Minibinder variants against a periplasmic heavy metal sensor from Acidobacteriota

Target sequence: MSPTSRRGWLAVMLLLAMTVSARAQSFGFPWWRDAQFQKDLSLTNDQSARIDTVFQATISLLRQKRQELDQQEAELSRLIAANADEATVVRQVDKVEGVRASLNKHRTLMLLRMRQVLSPDQRVKLNKLYEERQKDQKDKATDKKRPDNMQGSEE

Starting binder: SDLQFMKMLLEMMYMDAEEALKAAKDDDDDDDDDGGDEIEFILEQLDFYADEKAHMERLQKALDSQ

The two are predicted to dock like this:
Amino acid sequence: MSPTSRRGWLAVMLLLAMTVSARAQSFGFPWWRDAQFQKDLSLTNDQSARIDTVFQATISLLRQKRQELDQQEAELSRLIAANADEATVVRQVDKVEGVRASLNKHRTLMLLRMRQVLSPDQRVKLNKLYEERQKDQKDKATDKKRPDNMQGSEE
Amino acid sequence: SDLQFMKMLLEMMYMDAEEALKAAKDDDDDDDDDGGDEIEFILEQLDFYADEKAHMERLQKALDSQ
Repeated sequence: MSPTSRRGWLAVMLLLAMTVSARAQSFGFPWWRDAQFQKDLSLTNDQSARIDTVFQATISLLRQKRQELDQQEAELSRLIAANADEATVVRQVDKVEGVRASLNKHRTLMLLRMRQVLSPDQRVKLNKLYEERQKDQKDKATDKKRPDNMQGSEE
Repeated sequence: SDLQFMKMLLEMMYMDAEEALKAAKDDDDDDDDDGGDEIEFILEQLDFYADEKAHMERLQKALDSQ
């Protein structure tokens, strides 16, 4: 159960890079590394690297904050089980919610910083590519809904 | 409009994470367990992105209601 998990994520990243670059309908993970998206957006190597730097820094921070959140939630649980006084429990709730708010803030900041790397024309193109991907995803979901149950009774 | 663009970026990353999760689960070529920590990391990203998406939708509703 324990050992090779760090090597596992390396293998997943390599596998994703290979499979995504070969697939016409697959998006690269993340989208700024996908060769087709880079071409369609005219994304420069500098822009892709800046977006990736924002992403990697944010993910590292989120992992640290997630560990802090888990610790603060565990402390809240201990205080409740120990019948700590209300003021103590309320202060711990504030700490938990503060960490949760910090997580949401940094995710939003990541999105803002990524948007700021793109030119206005690139933002328009990316929105079009998103709409195409979203439509394609909805078409696949509709196919899964099994039209053979086609309204069994039609008034 | 700028809030909608940031929501779009979040949704694209969410879709990227879902595709990566499918690829990791459907891939049986690595018996070295590449699944445990990577899958858990991807699920964590999906959970956090879903919370932020809900927050942006509440903000959008408040702006539209005023």

All structures and outcomes here are computed predictions, and experiments might show something different.

The first variant, Glu19→Gln with Ala23→Pro, was predicted to impair binding. In the binder's first helix, Glu19 had grazed target Arg133, while Ala23 had no lasting contact. The variant could not be placed reliably. Proline disrupts helical hydrogen bonding and may have been responsible, as may the lost charge.

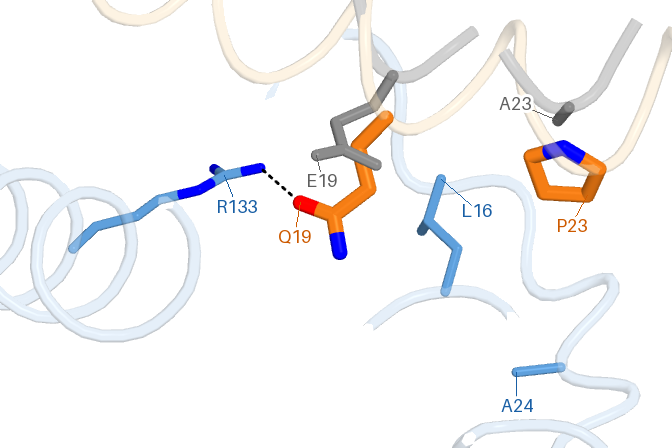
Glu19→Gln and Ala23→Pro with target Leu16, Ala24 and Arg133, showing old side chains in gray, new ones in orange and target residues in blue. Throughout, dashed lines are the polar contacts of just the one model drawn; the text counts only contacts that most of the models share.

Ala20→Phe, Asp27→Ser and Asp30→Ile left predicted binding about the same, and were not kept. Binder position 20 traded target Phe29 for Phe27 as the pose shifted, apparently one aromatic partner for another. The other positions stayed clear of the target.

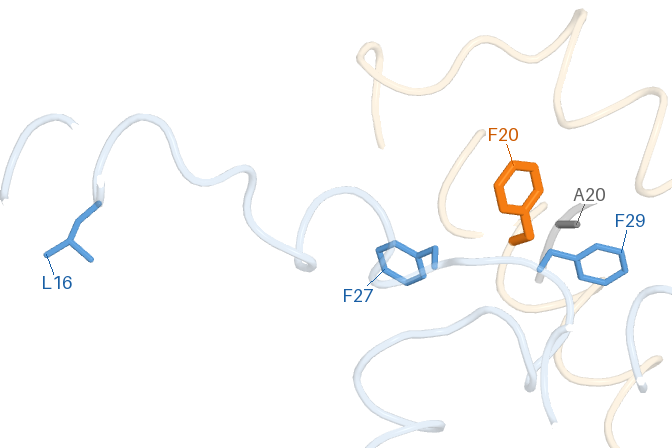
Ala20→Phe with target Leu16, Phe27 and Phe29.

Ala20→Leu, Glu44→Arg and Phe48→Ser together gave a predicted loss. In the binder's second helix, Phe48 had rested against target Leu103 and Arg107, whereas Glu44 had no stable partner. The new pose was uncertain. Serine offers little nonpolar surface, and arginine may be unwelcome on this arginine-rich target.

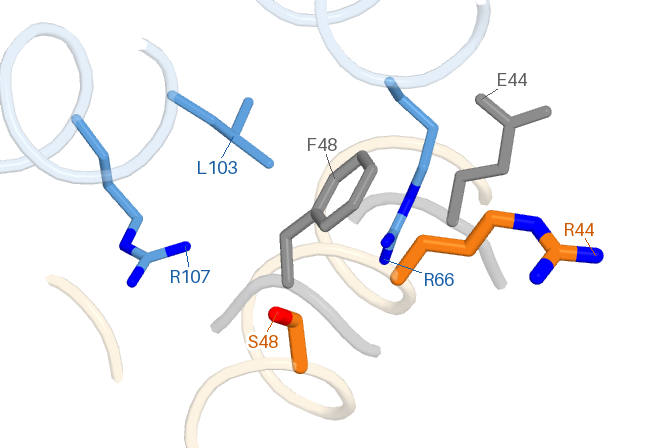
Phe48→Ser and Glu44→Arg with target Arg66, Leu103 and Arg107.

Glu18→Pro with Glu52→Lys was predicted to be harmful. Binder Glu18 had been free of the target and Glu52 had only brushed target Asn104, so lost contacts explained little. No dependable pose emerged, perhaps because of the mid-helix proline or the charge reversal.

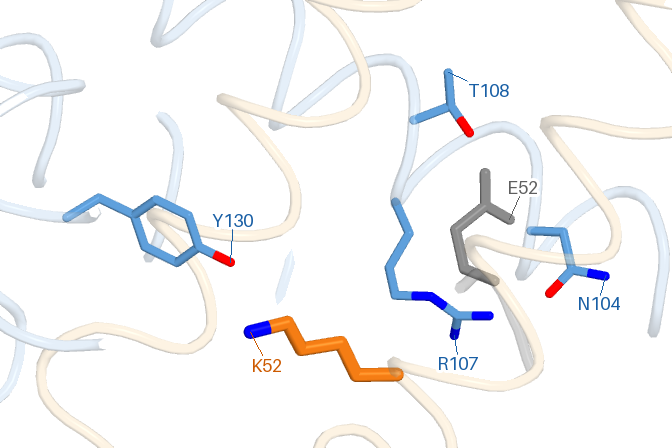
Glu52→Lys, overlaid on the earlier pose, with target Asn104, Arg107, Thr108 and Tyr130.

A large predicted loss followed Phe5→Lys, Glu19→Ala and Phe48→Gln. The binder's Phe5 had nestled among target Arg115, Leu118 and Arg123, where lysine would bring like charges together. The Phe48 ring and the acid near target Arg133 also went, so the unresolved pose could not be blamed on one replacement.

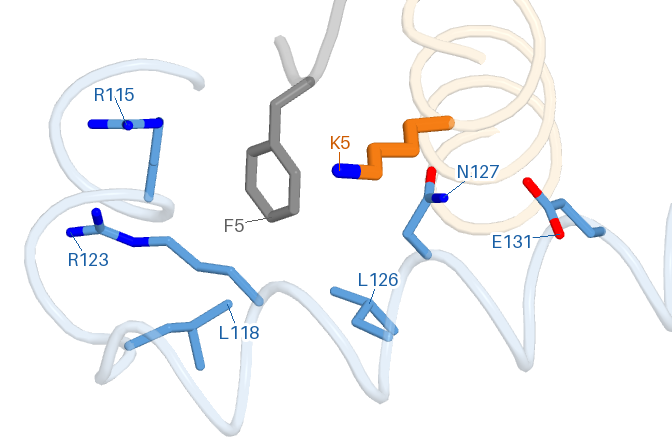
Phe5→Lys, overlaid on the earlier pose, with target Arg115, Leu118, Arg123 and Leu126.

Asp34→Glu with Asp51→Asn was predicted to be harmless but no better, and was set aside. Binder position 34 stayed off the target, and position 51 lost its faint contact with target Arg107, suggesting that the short aspartate had contributed little.

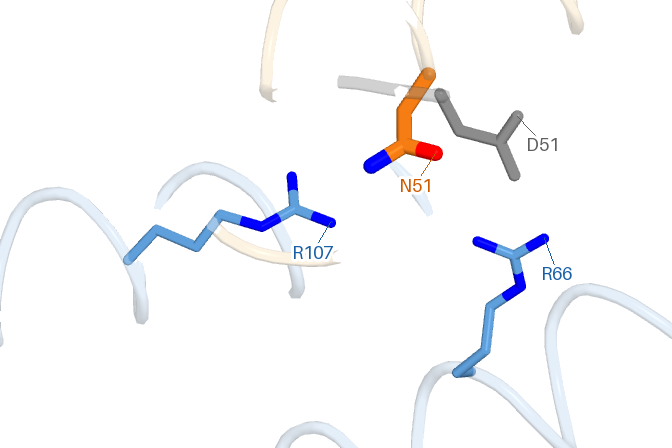
Asp51→Asn with target Arg66 and Arg107, the old binder overlaid on the new pose.

Phe5→Trp with Phe48→Gly made no appreciable difference to predicted binding and was not retained. Tryptophan kept the old ring's partners, reached target Leu126 and hydrogen-bonded to the backbone of target Arg123. Glycine only skimmed target Arg107. A gain at one site may have offset a loss at the other, but a ring at binder position 48 was evidently not essential.

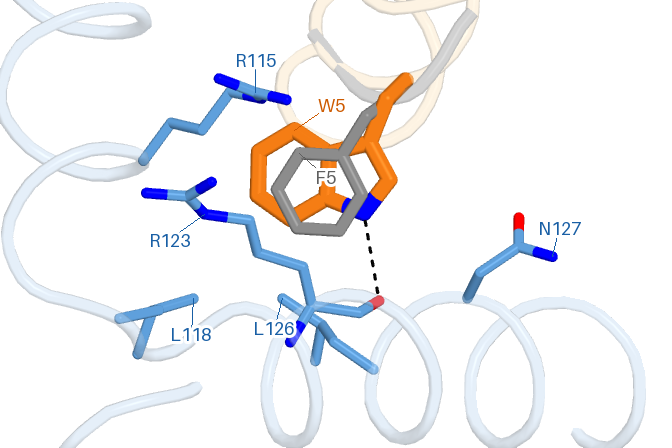
Phe5→Trp with target Arg115, Leu118, Arg123, Leu126 and Asn127.

Predicted binding also held level with Met15→Gln and Gly35→Ser, so the starting binder remained the working design. Glutamine exchanged methionine's contacts with target Arg133 and Gln137 for a hydrogen bond to target Gln134, and serine found no partner. The shifted pose added salt bridges from binder Glu44 and Asp47 to target Arg63 and Arg66, respectively, without net benefit.

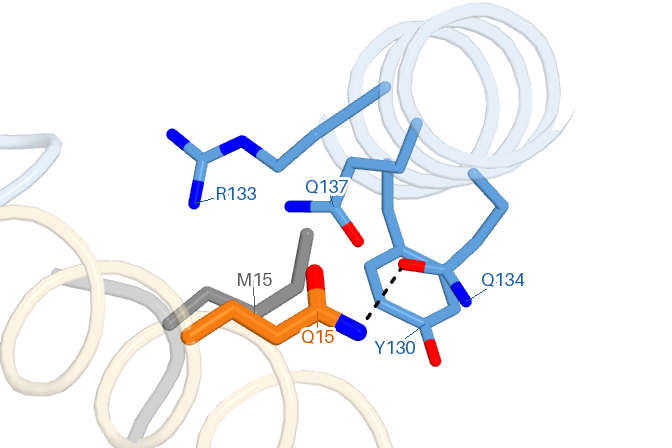
Met15→Gln with target Tyr130, Arg133, Gln134 and Gln137.

The variant combining Met6→Thr, Phe48→Asp and Glu52→Tyr was predicted to impair binding. Binder Met6 had lain against target Leu111 and Leu112, and Phe48 against target Leu103. The new arrangement was poorly defined, but short polar side chains would be expected to cover those leucines badly.

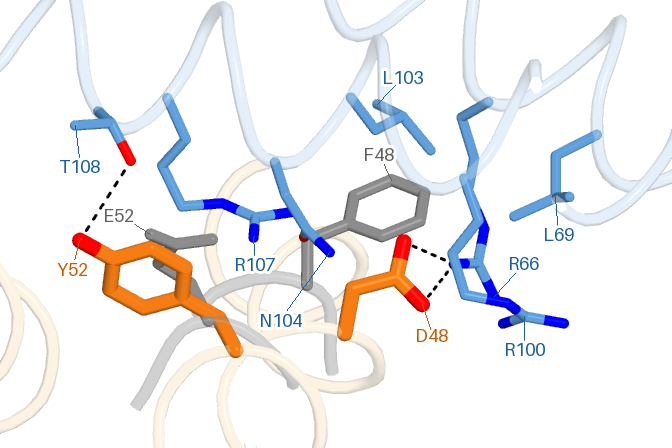
Phe48→Asp and Glu52→Tyr with target Arg66, Leu103, Asn104, Arg107 and Thr108.

Tyr49→Asp alone brought a large predicted loss. The binder's tyrosine had made only glancing contact with target Arg107, which did not explain why the variant had no trustworthy pose. The ring may have supported the binder's own fold, or aspartate may have destabilized the helix.

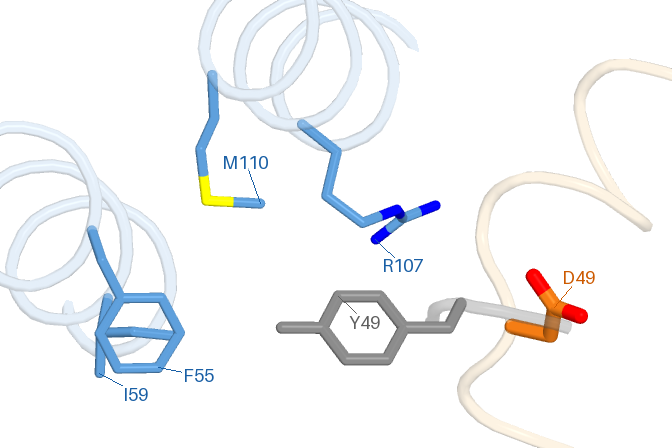
Tyr49→Asp, overlaid on the earlier pose, with target Phe55, Ile59, Arg107 and Met110.

Asp51→Glu was predicted to improve binding and became the working design. Where aspartate had scarcely reached target Arg107, glutamate formed salt bridges with both it and target Arg66. The charge was unchanged, so the extra methylene probably supplied the necessary reach. As the pose shifted, binder Glu44 paired with target Arg63, binder Glu52 paired with target Arg107, and binder Phe48 moved from that arginine onto target Leu62.

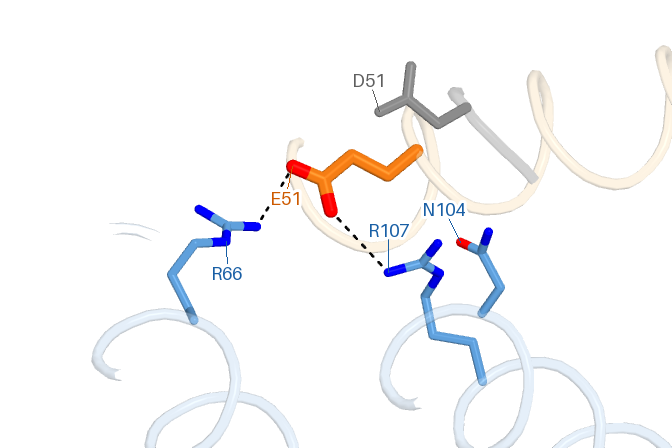
Asp51→Glu with target Arg66, Asn104 and Arg107.

Glu11→Lys, Met15→Gln and Ile42→Leu were together predicted to be harmful. Lysine still leaned on target Tyr130, glutamine swapped methionine's broad contact for a hydrogen bond to target Gln134, and leucine reached target Phe29. However, binder Leu9, Asp16 and Ala17 lost their packing with target Arg115, Trp31 and Phe29, respectively, suggesting a less well seated first helix. Gln15 had been tolerated earlier, so it was not clearly the cause.

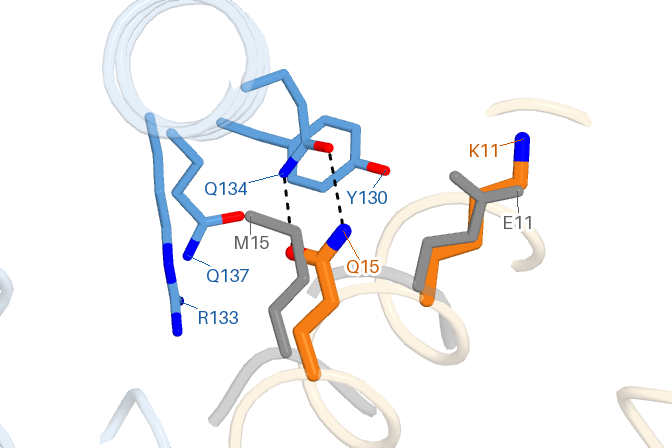
Met15→Gln and Glu11→Lys with target Tyr130, Arg133, Gln134 and Gln137.

Asp33→Glu, Phe48→Met and Met56→Leu gave a predicted gain, and all were carried forward. Binder position 48 went from contacting target Leu62 and Arg66 to contacting Ile59 and Leu62, an aliphatic patch that may suit flexible methionine. Binder Glu33 made no steady contact, and Leu56 touched target Leu111 more lightly than its predecessor. Met48 was the most plausible contributor, though it was not tested alone.

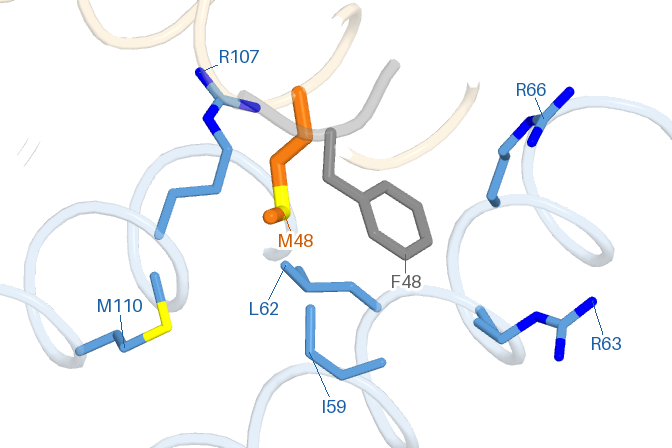
Phe48→Met with target Ile59, Leu62, Arg63, Arg66, Arg107 and Met110.

Leu9→Asn with Glu19→Ile was predicted to impair binding severely. In the working design, Leu9 sat against target Trp31 and Leu111, and Glu19 now formed a salt bridge with target Arg133. The variant could not be positioned with confidence. Putting an amide in a greasy site and removing an ion pair could each have been costly.

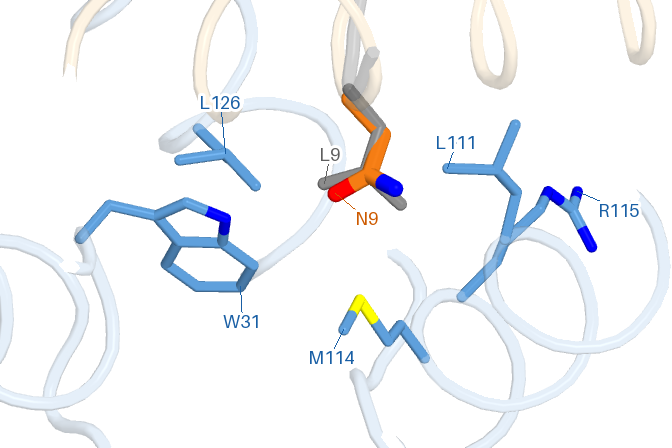
Leu9→Asn, overlaid on the earlier pose, with target Trp31, Leu111, Met114, Arg115 and Leu126.

For Asp2→Asn, Glu18→Gln and Glu38→Thr, the prediction was a loss. Binder position 2 gave up its salt bridge to target Arg115, and position 18 its slight contact with target Gln137. In a different pose, binder Thr38 met target Pro30 and hydrogen-bonded to target Arg33, which apparently did not compensate.

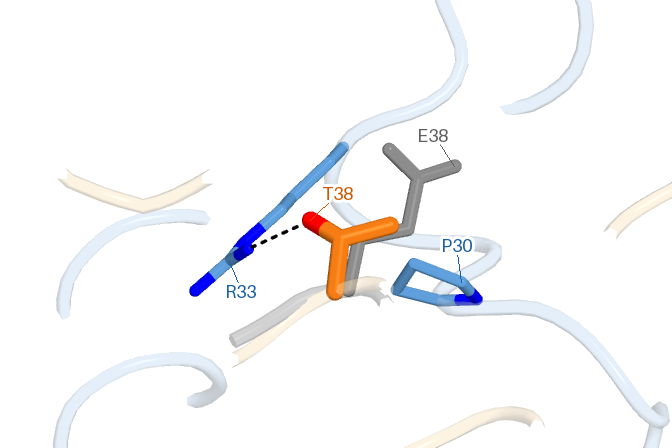
Glu38→Thr with target Pro30 and Arg33, the old binder overlaid on the new pose.

Glu38→Leu with Leu56→Lys was predicted to be very harmful. Binder Glu38 had only skirted target Ala22, Ser26 and Phe27, and binder Leu56 had grazed target Leu111. Such light contacts did not account for the absence of a reliable pose, although lysine may fit poorly beside a hydrophobic surface.

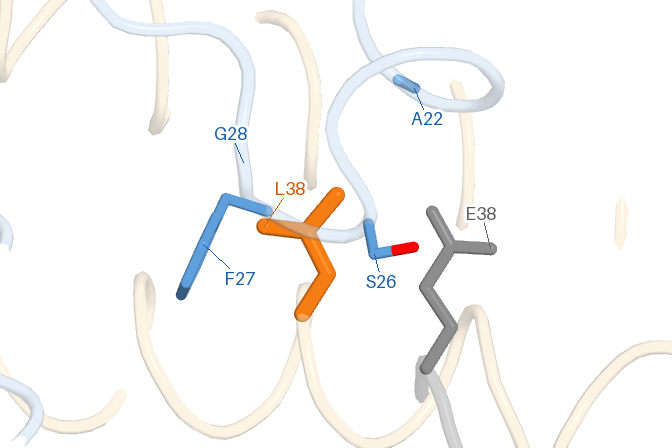
Glu38→Leu, overlaid on the earlier pose, with target Ala22, Ser26, Phe27 and Gly28.

Met12→Phe with Glu38→Arg was predicted to be helpful, and this variant became the working design. Phenylalanine kept methionine's contacts with target Trp31, Phe37 and Tyr130 and added Leu126, Leu129 and Arg133, while binder Arg38 remained peripheral. Fuller occupation of this aromatic pocket was the likelier explanation, though the replacements were not separated. Binder Ala17 and Ala20 also returned to target Phe29, while binder Met13 lost target Phe55 and Met110.

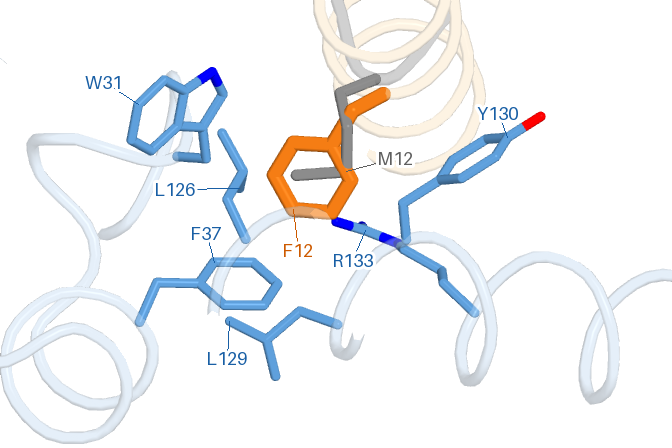
Met12→Phe with target Trp31, Phe37, Leu126, Leu129, Tyr130 and Arg133.

Glu11→Tyr, Met48→Val and Glu51→Tyr produced a large predicted loss. Binder Glu11 had hydrogen-bonded to target Tyr130, Met48 had contacted target Ile59, Leu62 and Arg107, and Glu51 had bridged target Arg66 and Arg107. No convincing pose remained. Tyrosine cannot form those salt bridges, and valine is shorter and less suited to helices than methionine, so several effects may have combined.

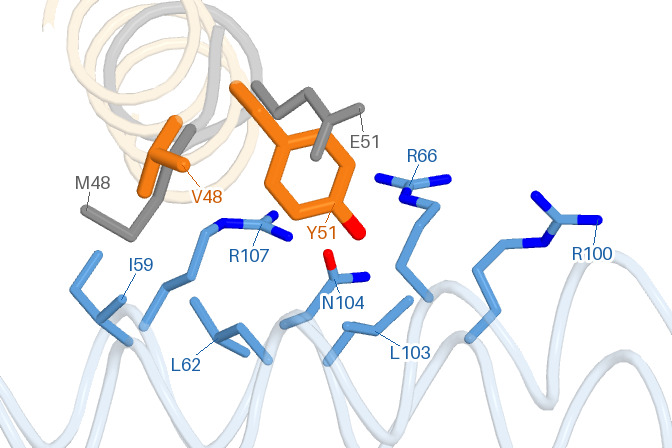
Met48→Val and Glu51→Tyr, overlaid on the earlier pose, with target Ile59, Leu62, Arg66 and Arg107.

The best design overall carried Met12→Phe, Asp33→Glu, Glu38→Arg, Phe48→Met, Asp51→Glu and Met56→Leu. It was predicted to bind far better than the starting binder, with a confidently modelled interface.

Final binder: SDLQFMKMLLEFMYMDAEEALKAAKDDDDDDDEDGGDRIEFILEQLDMYAEEKAHLERLQKALDSQ

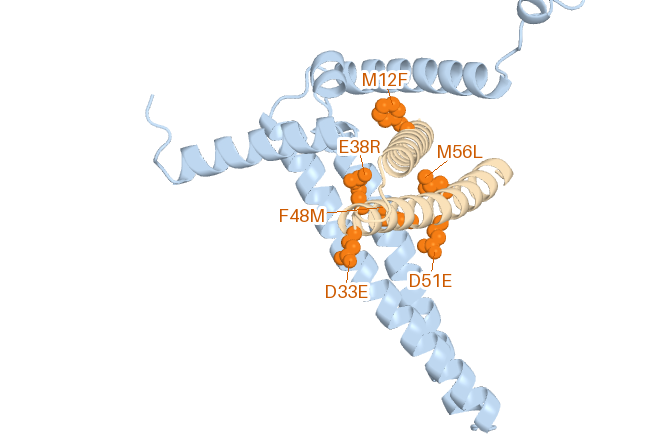
The final complex, with the target in pale blue, the binder in pale orange and side chains that differ from the start as orange spheres.

For this target, the predictions favor a hydrophobic face on the binder's first helix. That means an aromatic ring at position 5 beside target Arg115 and Arg123, Met6 and Leu9 against target Leu111, and phenylalanine at 12 among target Trp31, Phe37 and Tyr130. On the second helix, they favor methionine at 48 against target Ile59 and Leu62, and keeping Tyr49.

Around that face, they favor acids that reach the target's arginines: binder Asp2 for Arg115, Asp16 and Glu19 for Arg133, Glu44 for Arg63, Glu52 for Arg107, and Glu51 for both Arg66 and Arg107. The preference for glutamate over aspartate at 51 was the only gain isolated by a single replacement. The predictions argue against aspartate at 49 and, less directly because the replacements came in groups, against prolines in the first helix, polar residues at binder positions 5, 6 and 9, and removing or reversing the charges that pair with the target's arginines.